# Nanobody designs against a KTSC domain-containing protein

Target, a KTSC domain-containing protein from the Rhizobium/Agrobacterium group: MTEFALQLNGIWKTDLKSRVVRSVYYDEKSHLLAVELRHGKIRLYSEAPKDMVLALANHRAPGLFYELAPEGTFGKPLSRLRPKGASFLRRMKPLRGQRGILVSAAGVSG

Starting nanobody, numbered sequentially along the chain: EVQLVESGGGVVQPGGSLRLSCVASRIISRLYYMAWYRQTPGNQRDWLATIYLSGSTNYADSVKGRFTVSRDNAKNTVYLQMNSLRPEDTALYYCRDYTYFYWGQGTLVTVSS

This is the structural model for those sequences.
């Protein structure tokens, strides 16, 4: 089983080598996901599957994965105007300036 | 080189069922993330369902409750069980991997009386 590294307030962060996606932030307990794009925009998702987040974080081409994945792959879009969205943004804000922790592709069994 | 092979398509009456298979080559050593799509003439391919390595699934609203995706990792195979088929389900069905984004060649499903 793969464990996400805890960084701050129960949020896991990883930085990606991508022309599209700068960083991914994930709360494993609440299944909340934030995708920080290279130009600074943040897209929020609820009900984000952990297996998908691990796949994105360890993907050979994470920007391509993010752009090509079908609707619903990352969970349900979550508005920053909703309480969960606003709260998650506040919780992740201190991590934006910090180096993300790379998570191995553990749980690879098959 | 062929990386994904769909099969199981055919002709079936409305209300019938079919089970499609997608076998991945050994070059794709694991089916981490796979999806099913379908295409009618003159249209883009429509996403239907996704299955993750864990067995977690996600479905398009148009097929939720009628279609079920499953996997057999030992056979490097993903399945699409299609029930309660309707004429509008007639299409060429494709699988796609999300590691290398390969498409299969498609398998034709025809639903007609």
């Amino acid at each position: 089983m793969t464990e996400f590294a805890l960084q701050l307030n129960g949020i896991w962060k990883t930085d990606l080598k991508s022309r599209v996606v700068r960083s991914v932030y994930y709360d494993e307990k609440s299944h909340l996901l934030a995708v920080e794009l290279r130009h600074g925009k943040i897209r929020l998702y609820s009900e984000a599957p952990k297996d998908m987040v691990l796949a994105l974080a360890n993907h050979r081409a994470p920007g391509l994965f993010y752009e090509l994945a079908p609707e619903g792959t990352f969970g349900k879009p979550l508005s920053r105007l909703r309480p969960k969205g606003a709260s998650f943004l506040r919780r992740m804000k201190p991590l934006r300036g910090q180096r993300g922790i790379l998570v191995s592709a553990a749980g690879v069994s098959g | 080189e062929v990386q994904l092979v769909e099969s199981g398509g055919g002709v079936v009456q409305p209300g019938g069922s079919l089970r499609l298979s997608c076998v991945a080559s050994r070059i794709i050593s694991r089916l981490y993330y796979m999806a099913w799509y379908r295409q009618t003439p003159g249209n883009q391919r429509d996403w239907l369902a996704t299955i993750y390595l864990s067995g977690s699934t996600n479905y398009a609203d148009s097929v939720k409750g009628r279609f079920t995706v499953s996997r057999d990792n030992a056979k490097n195979t993903v399945y699409l069980q299609m029930n309660s088929l309707r004429p509008e389900d007639t299409a060429l069905y494709y699988c796609r991997d999300y590691t290398y984004f390969y498409w299969g060649q498609g398998t034709l499903v025809t639903v007609s009386s």

All structures and binding outcomes here were computed, not measured.

1. Checked in silico, Y33->V, S54->D and Y98->R looked like a downgrade from the starting design, the first incumbent. The edits removed rings from CDR1 and CDR3 and added charges to CDR2 and CDR3. Neither binder could be placed reliably on the target, so contacts offered no explanation.

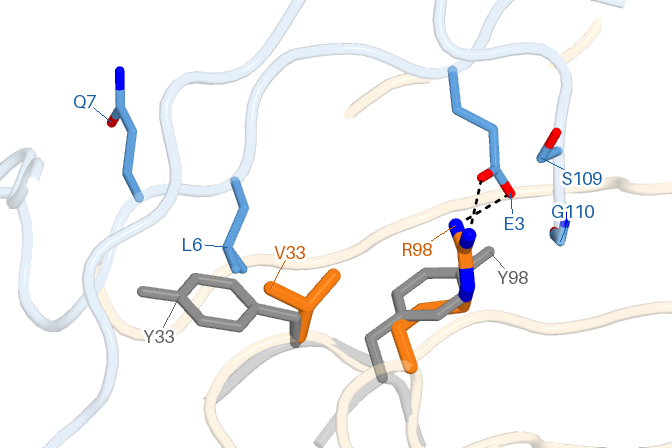
Y98->R and Y33->V near target E3, L6 and Q7, with the old binder laid onto the new pose (old side chains gray, new ones orange, target residues blue). In every panel, a dashed line is a polar contact in that particular model; the discussion ignores those that don't recur across predictions.

2. With R30->V, Y33->K, Y98->M and Y100->Q, predicted affinity for the target decreased. This design gave up aromatic side chains in CDR1 and CDR3 and relocated a positive charge within CDR1. Like the incumbent, it had no dependable binding position, leaving the cause open.

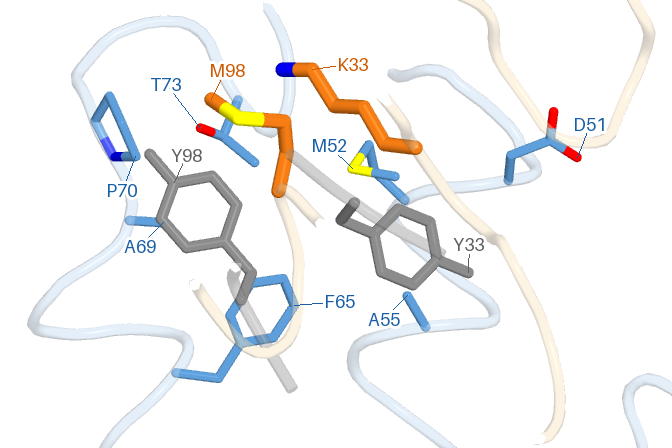
Y33->K and Y98->M with target A55, F65 and P70.

3. The predicted affinity conferred by R30->Y, S54->R and Y98->T trailed that of the incumbent. In effect, an arginine moved from CDR1 to CDR2 and a tyrosine from CDR3 to CDR1. The pose remained too uncertain to interpret.

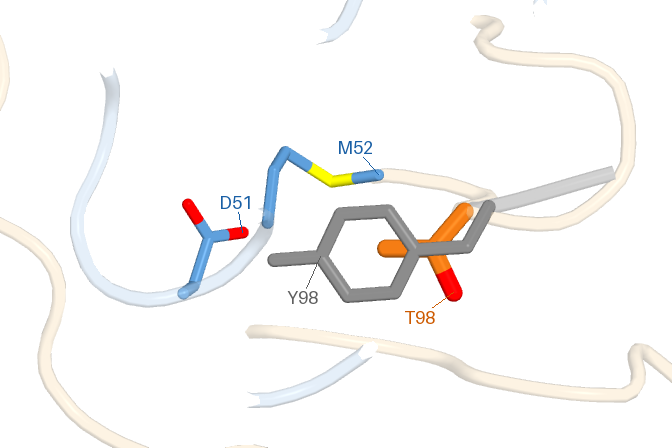
Y98->T with target D51 and M52, the old binder laid onto the new pose.

4. In mutant Y52->W, predicted target binding was enhanced, and this design became the incumbent. A defined pose emerged, with W52 of CDR2 resting against target D51, M52, A55 and F65. The larger indole probably covered this mostly nonpolar helical patch better than tyrosine, whose hydroxyl can be costly to bury.

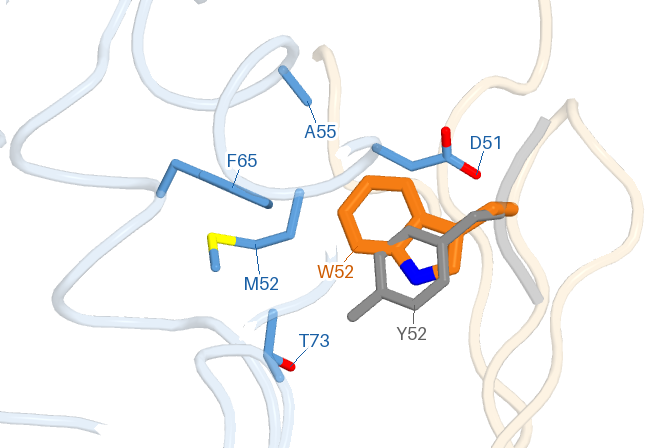
Y52->W with target D51, M52, A55 and F65.

5. Applied to this binder, Y98->L was predicted to be about neutral for binding and was not kept. In CDR3, Y98 had lain against target F65, L68, A69 and P70. Leucine retained only the F65 contact and the backbone hydrogen bond to target H59. Meanwhile, binder Y33 left target F65, P70 and T73 for A55 and H59, and binder Y37 reached target P70, possibly compensating for the lost ring.

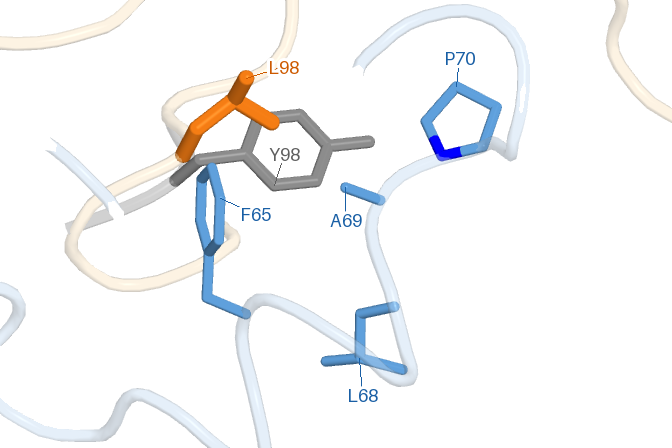
Y98->L with target F65, L68, A69 and P70.

6. Checked in silico, W52->F, S54->N and Y100->W looked like a large downgrade. The edits shrank the ring on the target's M52 patch, replaced the serine hydrogen-bonded to target D51 and enlarged the CDR3 ring against target R60. No reliable pose remained, and the loss could not be assigned to one edit.

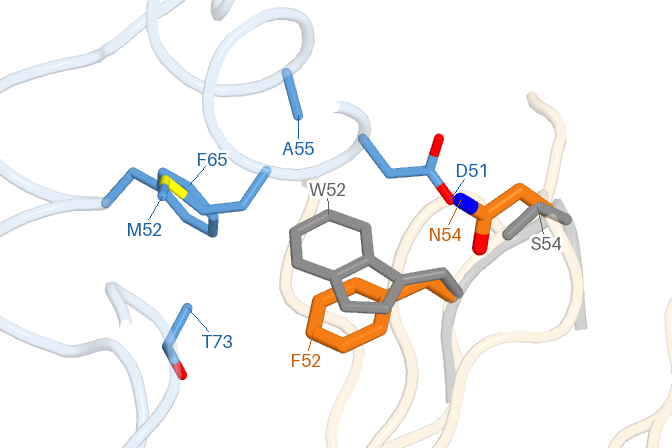
W52->F and S54->N, laid onto the earlier pose, with target D51, M52 and F65.

7. With Y32->T, W52->E and F101->T, predicted affinity fell sharply, and the pose became uncertain. Binder Y32 had made no lasting contact, but W52 and the CDR3 residue F101 had both met target F65, with F101 also touching target H59, L64 and L68. An acid and a small polar residue were probably poor partners for this largely hydrophobic surface.

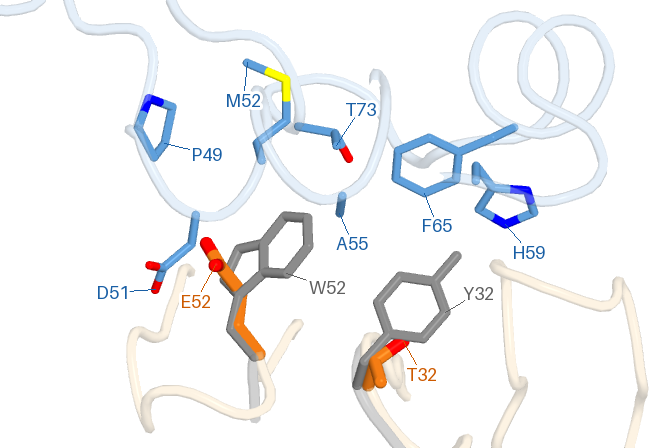
W52->E and Y32->T, laid onto the earlier pose, with target D51, M52 and F65.

8. The computed affinity conferred by R30->S, Y32->I, W52->Y and L53->S fell below the incumbent's, and the binder lost its defined placement. Of the replaced residues, only W52 had consistently touched the target. Its reversion to tyrosine was the likeliest cause, given design 4.

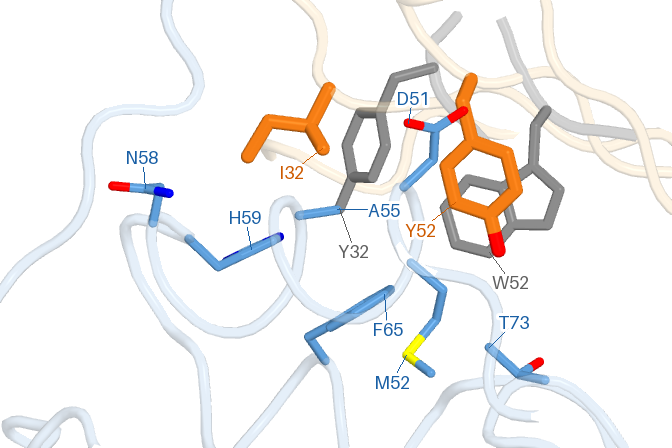
W52->Y and Y32->I with target M52, A55, H59 and F65.

9. In the mutant carrying L31->I, W52->Y, N58->R and T99->D, predicted binding was diminished. Binder R58 in CDR2 gained a hydrogen bond to the backbone of target G72, and D99 in CDR3 gained a backbone hydrogen bond to target R60. Binder position 31 still had no steady contact. Y52 kept target D51 and M52 but lost A55 and F65, while binder Y33 and T50 left target P70. The lost packing apparently outweighed the new bonds.

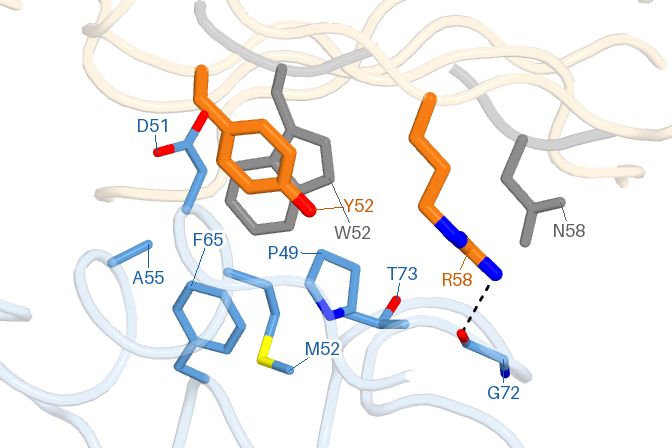
W52->Y and N58->R with target D51, M52, G72 and T73.

10. Applied together, S54->Y, N58->R, Y98->L and T99->D were predicted to benefit binding, and all were carried into a new incumbent. In a shifted pose, Y54 packed against target D51 where serine had hydrogen-bonded, and binder S56 added a backbone hydrogen bond to that aspartate. N58 had only grazed target G72, whereas the longer R58 lay against it and hydrogen-bonded to target T73 and the E71 backbone. L98 kept target H59 and P70, and binder Y33 moved as in design 5. D99 replaced threonine's faint contacts with a backbone hydrogen bond to target H59 and packing against R60. The added polar contacts plausibly helped, though no edit was isolated.

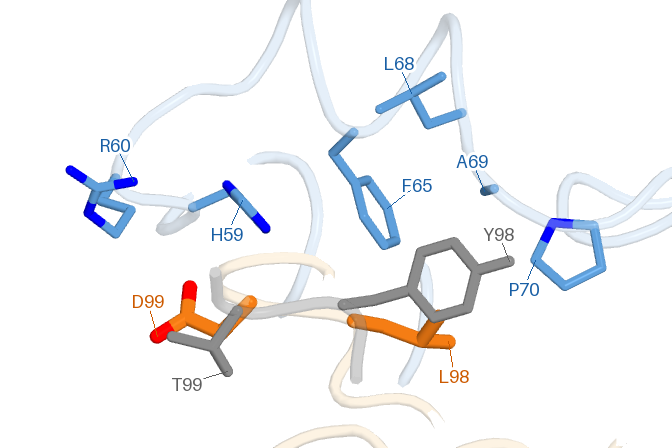
Y98->L and T99->D with target H59, R60, F65 and P70.

11. Checked in silico, W52->I, Y54->I, G55->L and F101->E looked like a major downgrade, with no trustworthy pose. CDR2 lost its rings beside target D51 and gained bulk at a glycine that had just brushed that residue. Glutamate replaced the ring against target L64, F65 and L68, where a charge was probably costly.

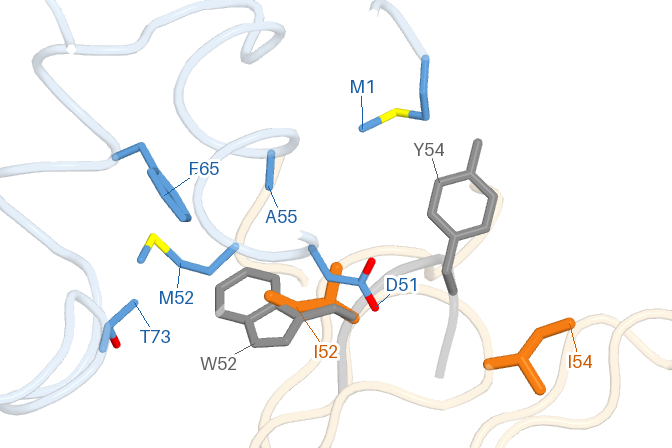
W52->I and Y54->I, laid onto the earlier pose, with target D51, M52 and A55.

12. With Y33->F, R96->N and D99->N, expected affinity dropped steeply. Binder Y33 had packed against target A55 and H59, R96 in CDR3 had skimmed target L68, and D99 had engaged target H59 and R60. The edits removed a hydroxyl and two charges, but the new pose was too uncertain to show which mattered.

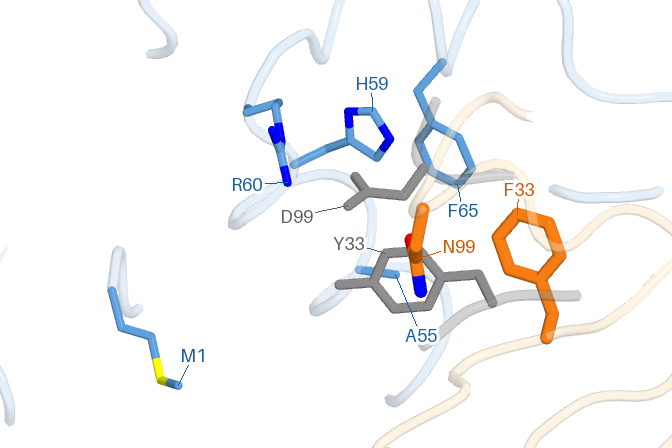
Y33->F and D99->N with target A55, H59 and R60.

13. The predicted affinity conferred by W52->Y, Y54->S and R58->N trailed the incumbent's by a wide margin. With CDR2 back at its starting sequence, Y52 lost target F65 and T73, S54 hydrogen-bonded to target D51 instead of packing, and N58 lacked arginine's hydrogen bonds. Binder S56 and D99 also lost backbone hydrogen bonds. Despite some new packing by binder Y37 and L98, the gain in design 10 appeared to depend on the edited CDR2.

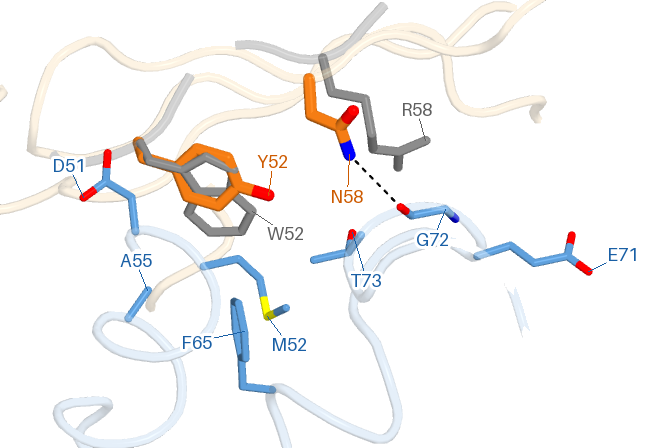
W52->Y and R58->N with target M52, F65, E71 and T73.

14. In the mutant carrying Y33->E, S56->P and R58->Y, predicted binding was greatly diminished, and no clear pose survived. Binder S56 had hydrogen-bonded to target D51, a role that proline, lacking both hydroxyl and backbone NH, probably could not fill. Losing the Y33 ring against target A55 and H59, or the R58 bonds to target E71 and T73, may also have mattered.

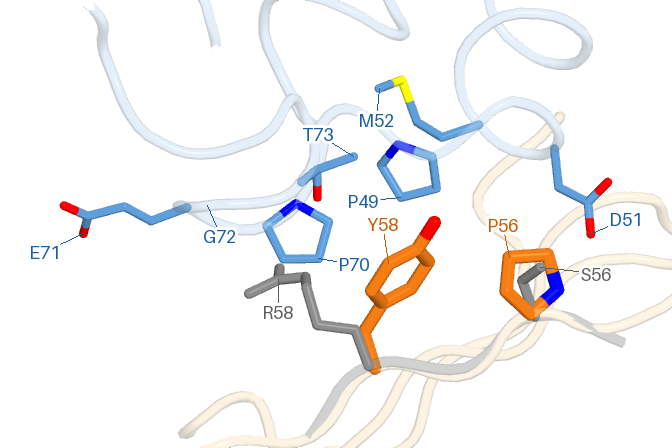
R58->Y and S56->P, laid onto the earlier pose, with target D51, E71 and T73.

15. Applied to the incumbent, L53->E, L98->R, D99->Y and Y100->M were predicted to be highly detrimental to binding, leaving the pose unresolved. Binder L53 had lacked a steady partner, but L98 had met target H59 and P70, and D99 and Y100 had lain against target R60. Removing an acid and adding a positive charge near that arginine was plausibly unfavorable.

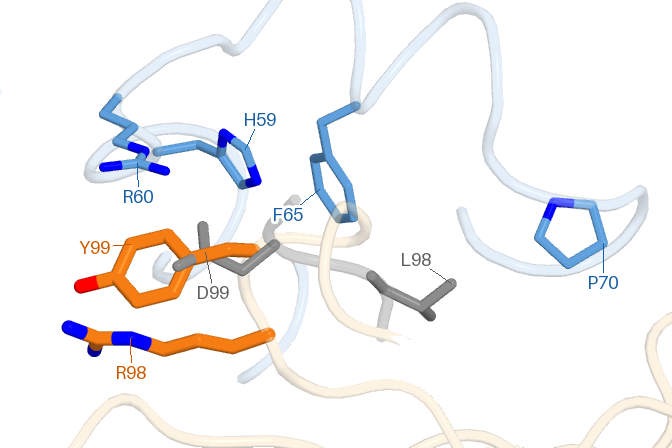
D99->Y and L98->R with target H59, R60, F65 and P70.

16. Checked in silico, Y32->M, W52->F and T57->V looked like an upgrade, and the design became the incumbent. Binder positions 32 and 57 made no steady contact before or after. F52 kept target D51, M52 and T73 but released A55 and F65. Framework residues Y37 and W47 gained packing against target P70 and G72, respectively, and binder T50 hydrogen-bonded to target T73. Binder R58 lost its bonds to target E71 and T73, and in this design formed a salt bridge with target E47. The smaller ring may have let the interface resettle, but the same edit was part of the much poorer design 6, so any benefit seemed to depend on context.

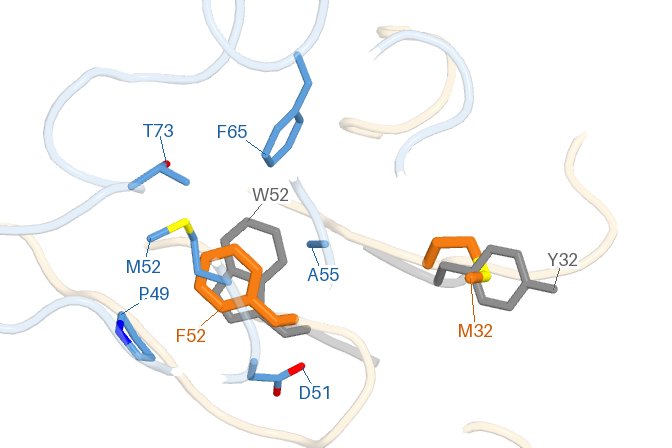
W52->F and Y32->M with target D51, M52, F65 and T73.

17. With Y54->K, L98->W and D99->Y, predicted affinity decreased greatly, and the binder could not be placed with confidence. The edits removed the Y54 ring from target D51 and A105 and the D99 salt bridge to target R60. Tryptophan may also have been too bulky for leucine's place against target F65 and P70, although tyrosine had fitted there.

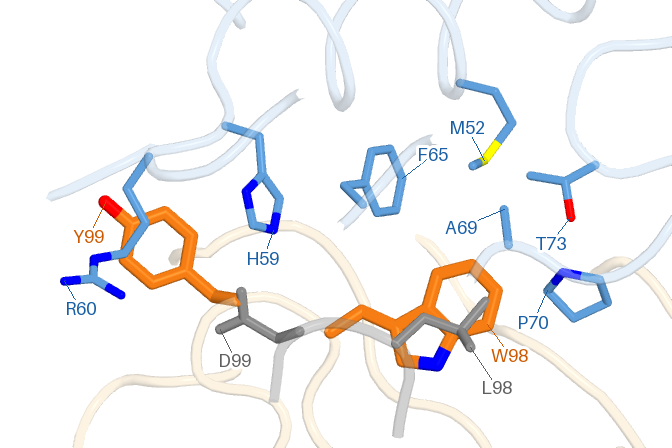
L98->W and D99->Y with target H59, R60, F65 and P70.

18. The modelled affinity conferred by L53->S, Y54->S, L98->Y and D99->T lay far below the incumbent's. Y98 added packing against target L68, but T99 only brushed target R60, where aspartate had formed a salt bridge. At target D51, S53 lost a faint contact and S54 offered a hydrogen bond without tyrosine's packing. Binder W47 and T50 also left target G72 and T73. These losses probably outweighed the added contact.

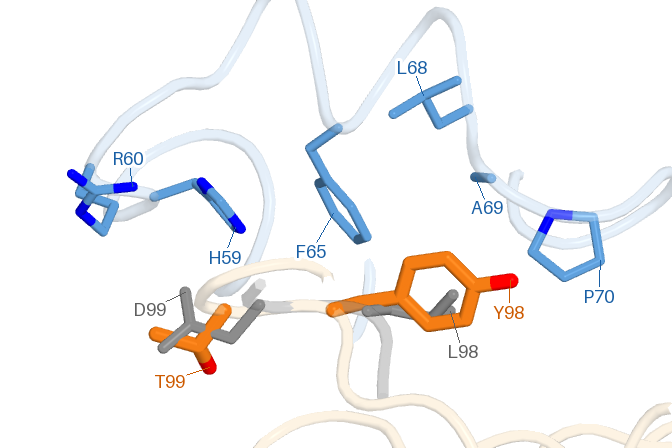
L98->Y and D99->T with target H59, R60, L68 and P70.

19. In the mutant carrying F52->Y, Y54->F, R58->Y and L98->M, predicted binding was sharply diminished. Y52 traded target T73 for A55, and F54 scarcely reached target D51, to which Y54 had made a backbone hydrogen bond. Y58 kept only target P49, losing the salt bridge to E47 and hydrogen bonds to the G72 and G75 backbone. M98 lost packing against target F65 and P70. The damage appeared to be spread across the interface.

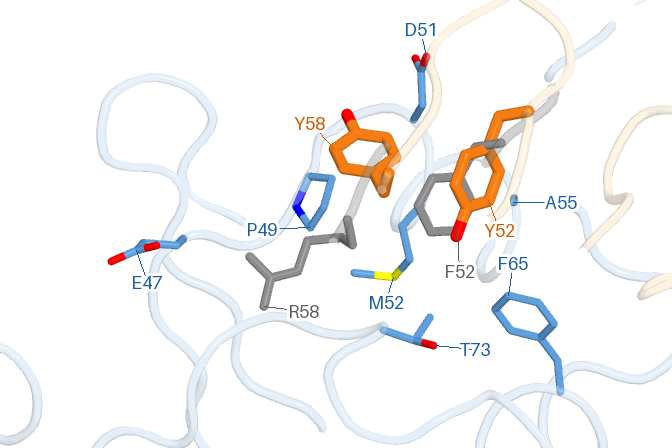
F52->Y and R58->Y with target E47, P49, D51 and M52.

Design 16 was the best overall and was predicted to bind far better than the start, with a confidently modelled interface. Its net edits were Y32->M, Y52->F, S54->Y, T57->V, N58->R, Y98->L and T99->D.

Final sequence: EVQLVESGGGVVQPGGSLRLSCVASRIISRLMYMAWYRQTPGNQRDWLATIFLYGSVRYADSVKGRFTVSRDNAKNTVYLQMNSLRPEDTALYYCRDLDYFYWGQGTLVTVSS

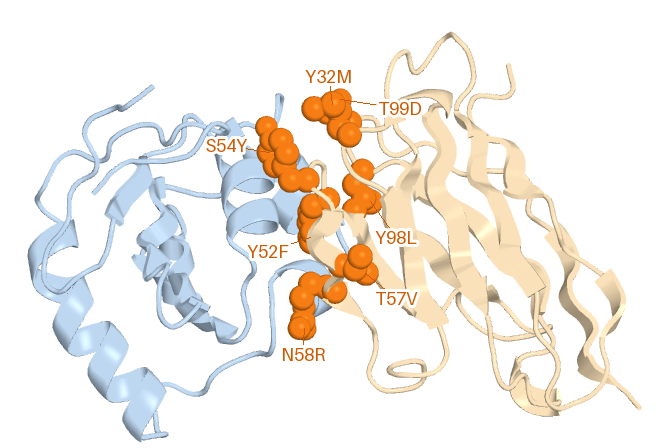
The whole final complex, with the target pale blue, the binder pale orange and side chains that differ from the start as orange spheres.

In CDR2, the predictions favored tryptophan or, in the final context, phenylalanine at binder position 52, against target D51 and M52. Nearby, Y54, G55 and S56 surrounded target D51 with backbone hydrogen bonds, and T50 hydrogen-bonded to target T73. At binder position 58, a long, positively charged arginine reached target E47 and the backbone of G72 and G75.

In CDR3, they favored leucine or tyrosine at 98 against target F65 and P70, an acid at 99 and tyrosine at 100 against target R60, and a hydrophobic ring at 101 against target L64, F65 and L68. The binder's aromatic Y33 covered target A55 and H59, while framework Y37 and W47 covered target P70.

The predictions disfavored designs with tyrosine or a nonaromatic residue at binder position 52, leucine at 55, proline at 56, tyrosine at 58 or 99, arginine or tryptophan at 98, a polar residue at 101, or a replacement for Y33. Only Y52->W and Y98->L were tried alone, so the other preferences were inferred from combined edits and modelled contacts.